# Fitting a nanobody to a grass BTB domain protein

How can a binder cover nonpolar side chains while satisfying the charged and polar groups beside them? This mostly helical site on a BTB domain-containing protein from the grasses (Poaceae) poses that problem, mixing isoleucine, valine and phenylalanine with aspartate, lysine, glutamine and serine.

Target sequence: MTKQGIDTEVIRVHDMEAEAFEALLSFLYTDTLPEFPGERQSAMNQHLLVAADKYNLERLKLICEDNLCKHIETGTAATILTLAEQHNCNILKKVCTQFLSSPSALKEMVETDGFEHLARSCPSVLKELISKISTST

Starting nanobody: DVQLQESGGGLVQAGGSLRLSCAASGSISDLAMIGWWRQAPGKEREFVARILFNGSISLADSVKGRFTISIDSAENTLALQMNRLKPEDTAVYYCFALGGGRYWGQGTQVTVSS

Predicted structure:
Amino acid sequence: MTKQGIDTEVIRVHDMEAEAFEALLSFLYTDTLPEFPGERQSAMNQHLLVAADKYNLERLKLICEDNLCKHIETGTAATILTLAEQHNCNILKKVCTQFLSSPSALKEMVETDGFEHLARSCPSVLKELISKISTST
Amino acid sequence: DVQLQESGGGLVQAGGSLRLSCAASGSISDLAMIGWWRQAPGKEREFVARILFNGSISLADSVKGRFTISIDSAENTLALQMNRLKPEDTAVYYCFALGGGRYWGQGTQVTVSS
Repeated sequence: MTKQGIDTEVIRVHDMEAEAFEALLSFLYTDTLPEFPGERQSAMNQHLLVAADKYNLERLKLICEDNLCKHIETGTAATILTLAEQHNCNILKKVCTQFLSSPSALKEMVETDGFEHLARSCPSVLKELISKISTST
Repeated sequence: DVQLQESGGGLVQAGGSLRLSCAASGSISDLAMIGWWRQAPGKEREFVARILFNGSISLADSVKGRFTISIDSAENTLALQMNRLKPEDTAVYYCFALGGGRYWGQGTQVTVSS
């Protein structure tokens, strides 16, 4: 099954992107967002944040930032911080960097898949984190 | 690490008021977020209210207009003023802080009788 595993992952990403776009449309018509299952809340709000920024939907973007703040943990922090930097989410960025000011949280984040992406995409953010930890001695 | 201690829970009649308090071991101004979640029997823990580092406040729709969240900087405590309480507000209320980690208090029971 040379392509089955890869196609399954691609289909799952498109399904989440499509579901996020449906939630965006629902928000435009109803001014409400559906509840996402707890295990998908972070991923769905990340997709929504990207879409809201792409379509210049500032109010939806702020709602997504608030929801993501509630779901910051070591497993999500690198990905969320990357999105916050790339999409100019200053409040979300500060919440992430405050969470990561702990050496233990930072060590756990370095072991995540999201860290490799953060390091390639936003190296200046890593300098900010190191500086913050250095001044907290 | 942040240690959180709730107080102020108890039994109150519907329509009554309670004020919850949460003492934090470190300065609340150093936290990214501090707030209240609650868990009713047989339900998942749910958001009630929170304050961000910049003072921004958010409340769940079910409590808007009835609950007020505030910080007393001098006492380094978080408060939740709960007015016009309903039986559906019955739950264990947890203080939550985000900053260097995720920290929860032990919880305080609020029971609203009809």

All structures and binding changes here are computed, not measured. Each round mutates the parent sequence, the best nanobody so far. Numbering is sequential along each chain, and residues belong to the nanobody unless marked as the target's.

1. Gly100 in CDR3 grazes target Phe99, Ser102 and Ala105. What does Gly100→Ser do? Result: A large predicted loss, with no reliable binding pose. The loop may need glycine's small size or flexibility here.

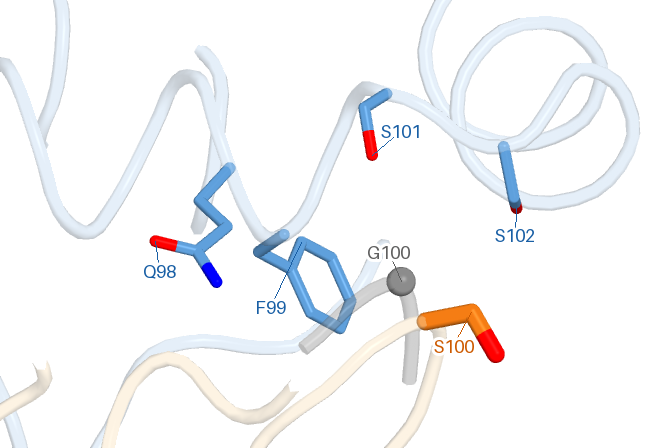
Gly100→Ser near target Gln98, Phe99 and Ser102, with old side chains gray, new ones orange and target residues blue. The close-ups each come from a single predicted structure, whose polar contacts are dashed; some don't hold up in repeat predictions, and the text doesn't count them.

2. Ser58 in CDR2 lightly contacts target Asp66. How does Ser58→His fare? Result: The calculation strongly disfavors it and finds no credible complex. A ring may be too bulky for this spot.

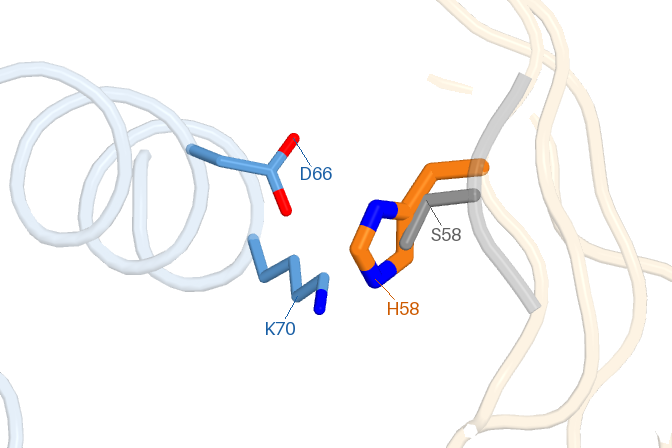
Ser58→His beside target Asp66 and Lys70.

3. Gly101 in CDR3 brushes target Phe99. What follows from Gly101→Ile? Result: Predicted binding is far weaker, and the pose is uncertain. A branched side chain plausibly crowds the target or strains the loop.

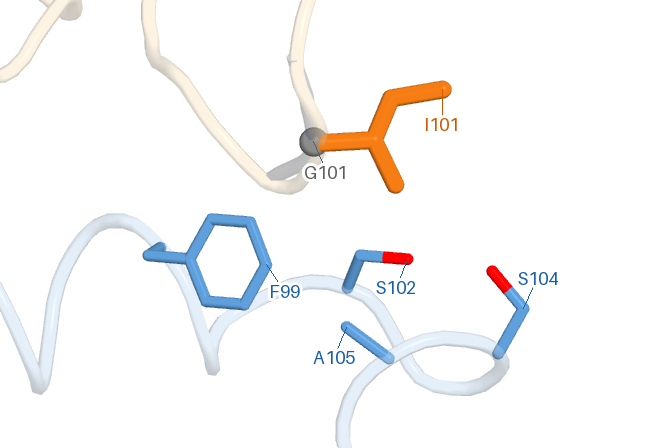
Gly101→Ile overlaid on the parent pose, near target Phe99 and Ala105.

4. In CDR1, Ala32 rests against target Gln98 and Met33 against target Cys69. What if Ala32→Tyr and Met33→Glu accompany Gly100→Trp, near target Phe99? Result: A large predicted loss, without a dependable pose. Replacing Gly100 could suffice, given round 1, but the effects cannot be separated.

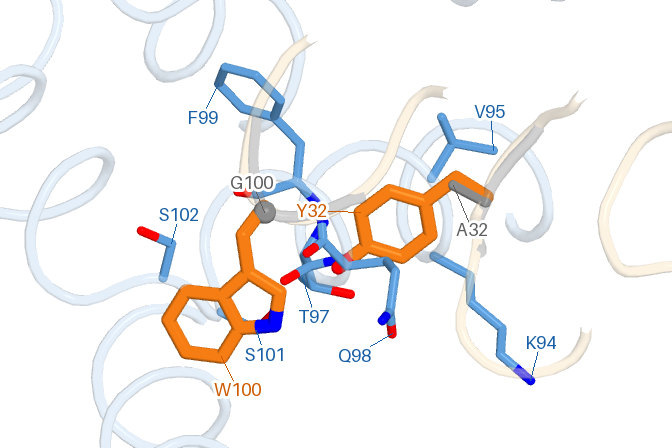
Ala32→Tyr and Gly100→Trp overlaid on the parent pose, near target Gln98 and Phe99.

5. In CDR3, Gly99 grazes target Gln98 and Phe99, while Arg102 hydrogen-bonds to the target backbone at Lys70 and Ile72 and lies against target Glu73. What do Gly99→Val and Arg102→Trp do together with Ala32→Gly, beside target Gln98? Result: The calculation strongly favors the trio, which enters the parent sequence. Trp102 meets target Lys70 and Phe99 and keeps the bond to target Ile72, while Gly32 and Val99 make only light contact. Leu98 gains packing with target Val95 and Gln98, and Gly100 a backbone hydrogen bond to target Ser101, suggesting that CDR3 settles more closely.

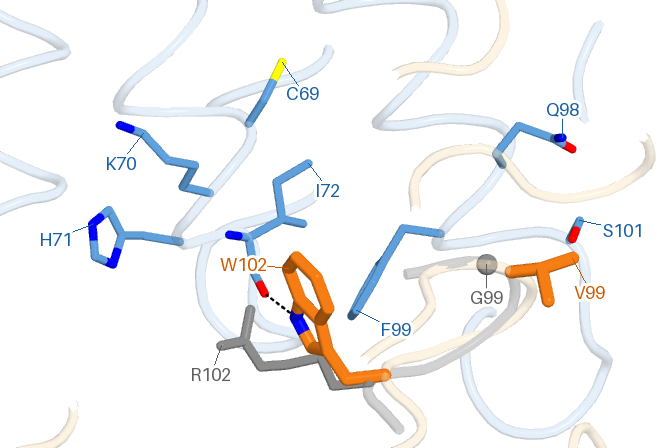
Arg102→Trp and Gly99→Val with target Lys70, Ile72, Gln98 and Phe99.

6. Met33 contacts target Cys69, Leu98 in CDR3 covers target Val95, Gln98 and Phe99, and Val99 skims target Gln98 and Ser101. How do Met33→Glu, Leu98→Ile and Val99→Gly fare? Result: They are computed to be highly unfavorable, and no reliable pose emerges. Burying a charge or reshaping CDR3 could be responsible.

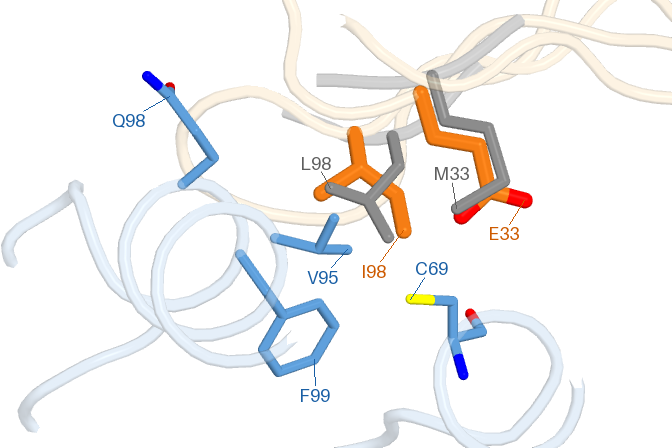
Leu98→Ile and Met33→Glu near target Cys69, Val95 and Phe99.

7. Gly32 brushes target Gln98, Phe53 in CDR2 lies on target Ile91, Lys94 and Val95, and Trp102 meets target Lys70, Ile72 and Phe99. What comes of Gly32→His, Phe53→Gln and Trp102→Gln? Result: Predicted binding is much weaker, with no convincing complex. Lost aromatic packing may contribute.

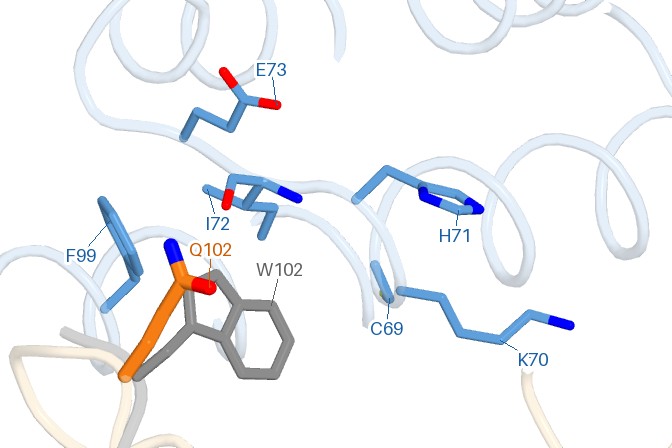
Trp102→Gln overlaid on the parent pose, near target Lys70, Ile72 and Phe99.

8. Leu31 in CDR1 only just reaches target Gln98. What does Leu31→Phe change? Result: It is predicted to impair binding. The ring makes the same marginal contact, while a hydrogen bond between Ser58 and target Asp66 disappears, perhaps through a shift in the pose.

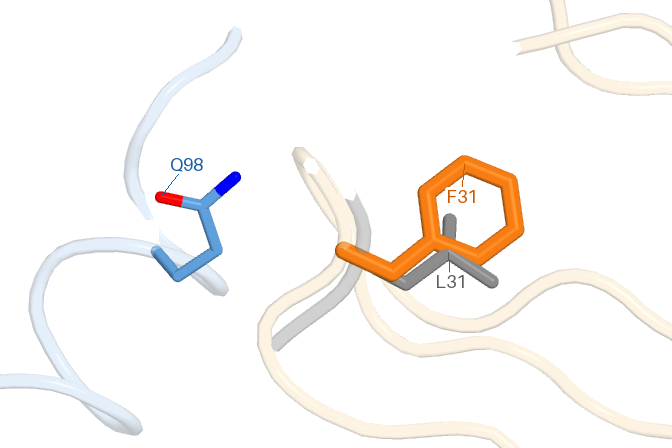
Leu31→Phe beside target Gln98.

9. Leu31 grazes target Gln98, Ser58 bonds to target Asp66, and Leu98 covers target Val95, Gln98 and Phe99. What about Leu31→Trp, Ser58→Lys and Leu98→Tyr? Result: A large predicted loss leaves the pose unresolved. All three side chains grow, so crowding is plausible.

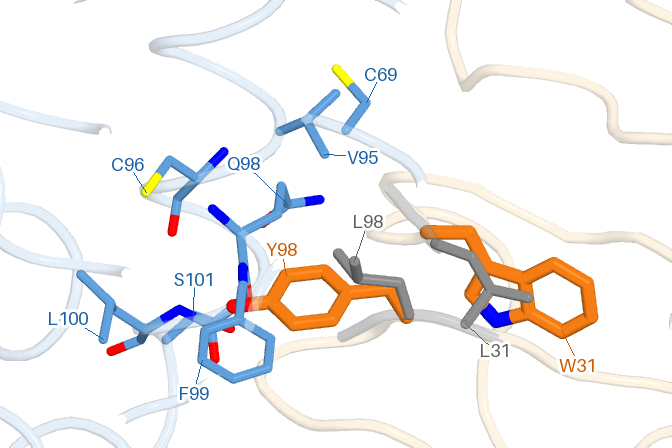
Leu98→Tyr and Leu31→Trp overlaid on the parent pose, near target Val95, Gln98 and Phe99.

10. Trp102 lies against target Lys70 and Phe99 and bonds to the backbone of target Ile72. What does the reversion Trp102→Arg do? Result: A predicted gain, and it is carried forward. Arg102 contacts target Phe99 and forms a salt bridge with target Glu73, and Asp30 pairs with target Lys132, although Met33 leaves target Cys69. A flexible cation seems to suit this partly polar edge. Since only Gly32 and Val99 now differ from the start, that pair appears to account for round 5's gain.

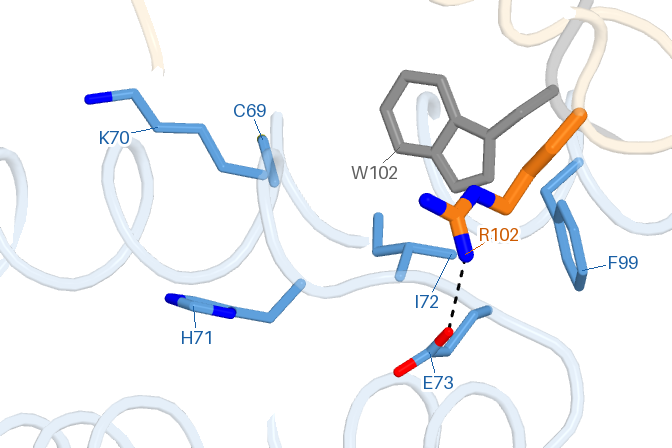
Trp102→Arg with target Lys70, Glu73 and Phe99.

11. Ser58 bonds to target Asp66, Leu98 touches target Ile72, Val95 and Phe99, and Gly101 shares a backbone hydrogen bond with target Phe99. How do Ser58→Thr, Leu98→Arg and Gly101→Arg fare? Result: The calculation heavily disfavors them and yields no trustworthy pose. Two bulky cations probably fit poorly against a nonpolar patch.

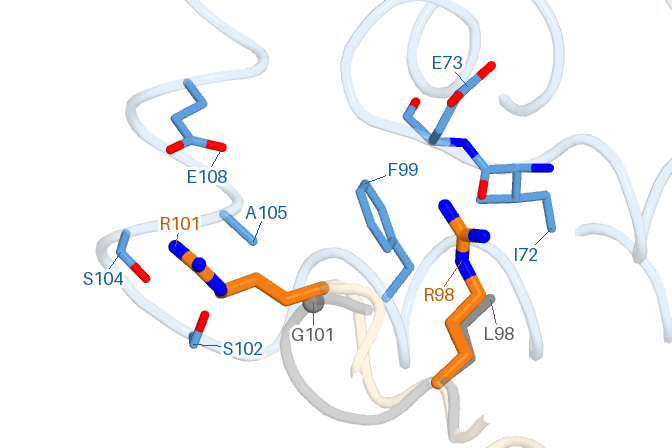
Leu98→Arg and Gly101→Arg overlaid on the parent pose, near target Ile72 and Phe99.

12. Arg102 pairs with target Glu73 and leans on target Phe99. What follows from Arg102→Tyr? Result: Predicted binding is far weaker. Tyr102 touches target Phe99 and bonds to the backbone of target Ile72, but cannot form the salt bridge. Asp30 also loses its links to target Gln98 and Lys132, and Asp61 approaches target Glu35, so poorer electrostatics may be to blame.

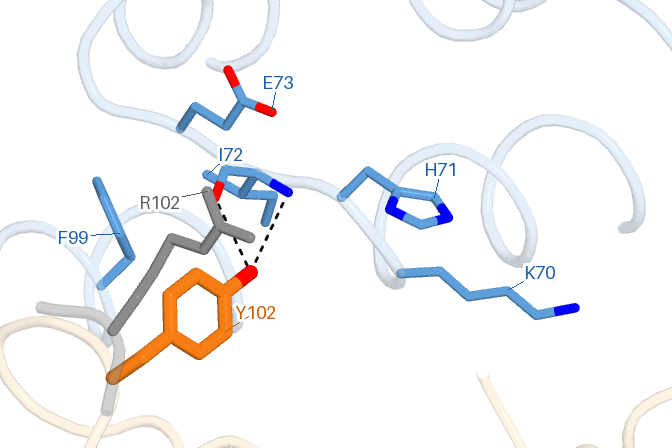
Arg102→Tyr with target Ile72, Glu73 and Phe99.

13. Arg50 in CDR2 forms a salt bridge with target Asp66. What does Arg50→His do? Result: It is predicted to improve binding and joins the parent sequence. His50 hydrogen-bonds to target Asp66 and rests against target Lys70, while Met33 and Leu52 gain contact with target Cys69. The shorter side chain may allow closer packing that outweighs the salt bridges lost here and at Asp30 and Arg102.

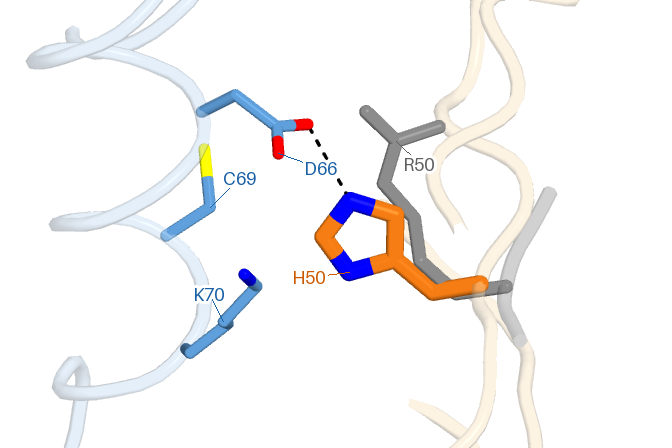
Arg50→His with target Asp66, Cys69 and Lys70.

14. In CDR2, Leu52 touches target Cys69, Phe53 covers target Ile91, Lys94 and Val95, and Ser58 bonds to target Asp66. What comes of Leu52→Asn, Phe53→Tyr and Ser58→Lys? Result: The set is computed to be very unfavorable, with no settled pose. Added polarity may spoil the packing, or lysine may not fit in serine's place.

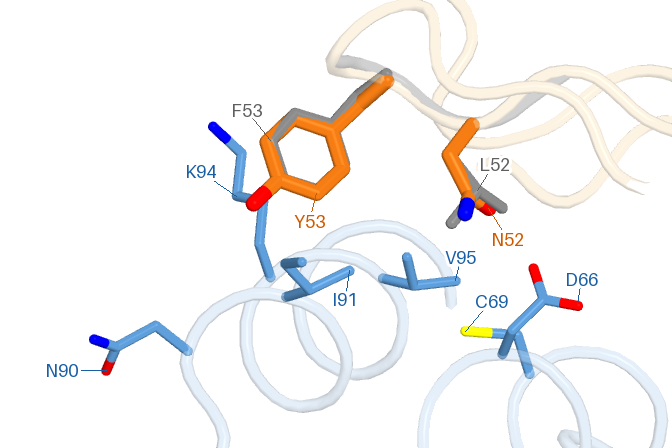
Phe53→Tyr and Leu52→Asn overlaid on the parent pose, near target Cys69, Ile91 and Val95.

15. Asn54 in CDR2 brushes target Ile91, and Leu98 nestles among target Ile72, Val95, Gln98 and Phe99. The Gly100 backbone bonds to target Gln98, Phe99, Ser101 and Ser102. How do Asn54→Glu, Leu98→Ala and Gly100→Ala fare? Result: A large predicted loss, with no credible complex. Shortening Leu98 may leave a cavity, and even a methyl group at position 100 may disturb the backbone bonds.

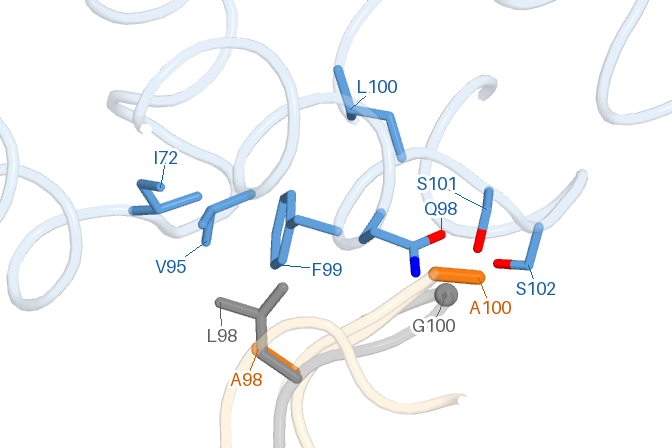
Gly100→Ala and Leu98→Ala overlaid on the parent pose, near target Val95, Gln98 and Phe99.

16. Leu52 meets target Cys69, while Leu98 and Gly100 both engage target Gln98 and Phe99. What do Leu52→Gln, Leu98→Pro and Gly100→Asp do? Result: They are predicted to impair binding severely, and the pose is uncertain. Proline and aspartate could distort CDR3, though no single mutation is isolated.

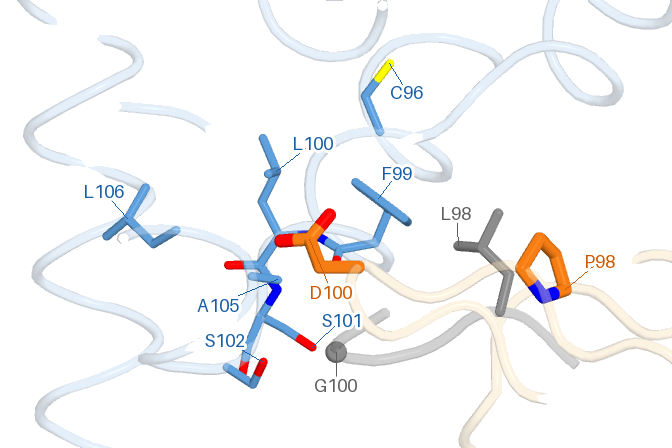
Gly100→Asp and Leu98→Pro overlaid on the parent pose, near target Phe99, Ser101 and Ser102.

17. Ser58 hydrogen-bonds to target Asp66. What follows from Ser58→Asp? Result: It is disfavored by the calculation. Asp58 forms a salt bridge with target Lys70 but presses against target Asp66, and repulsion between the acids probably outweighs the new pairing.

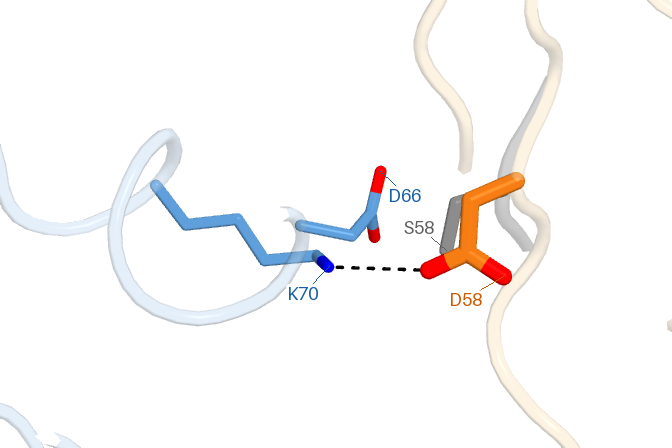
Ser58→Asp beside target Asp66 and Lys70.

The best design comes from round 13 and carries Ala32→Gly, Arg50→His and Gly99→Val. Its interface is modelled with confidence, and its predicted binding is far stronger than the starting nanobody's.

Final sequence: DVQLQESGGGLVQAGGSLRLSCAASGSISDLGMIGWWRQAPGKEREFVAHILFNGSISLADSVKGRFTISIDSAENTLALQMNRLKPEDTAVYYCFALVGGRYWGQGTQVTVSS

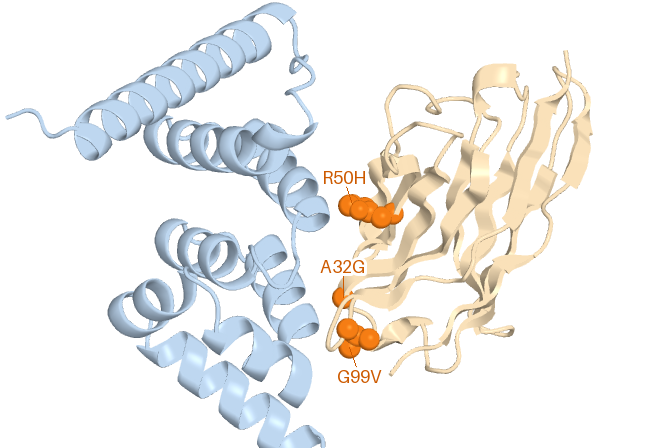
The final complex, with the target pale blue, the nanobody pale orange and side chains that differ from the start as orange spheres.

The predictions favor a binder that combines nonpolar packing with close backbone contact. Leu98 covers target Ile72, Val95 and Phe99, while Phe53 covers target Ile91, Lys94 and Val95. Met33 and Leu52 meet target Cys69, and framework Trp37 and Phe47 lie against target Lys70. Glycines at 100 and 101 let CDR3 hydrogen-bond to the target backbone, Asp30 adds a backbone hydrogen bond with target Gln98, and Gly32 and Val99 are favored as a pair.

Near target Asp66, the calculation prefers compact hydrogen-bonding groups, histidine at 50 and serine at 58. At 102 it prefers arginine to either aromatic tried. It argues against side chains at 100 or 101, bulk or negative charge at 58, and a ring at 31. Every replacement of Met33, Leu52, Phe53 or Leu98 also comes with a large predicted loss, although these are tested only alongside other mutations.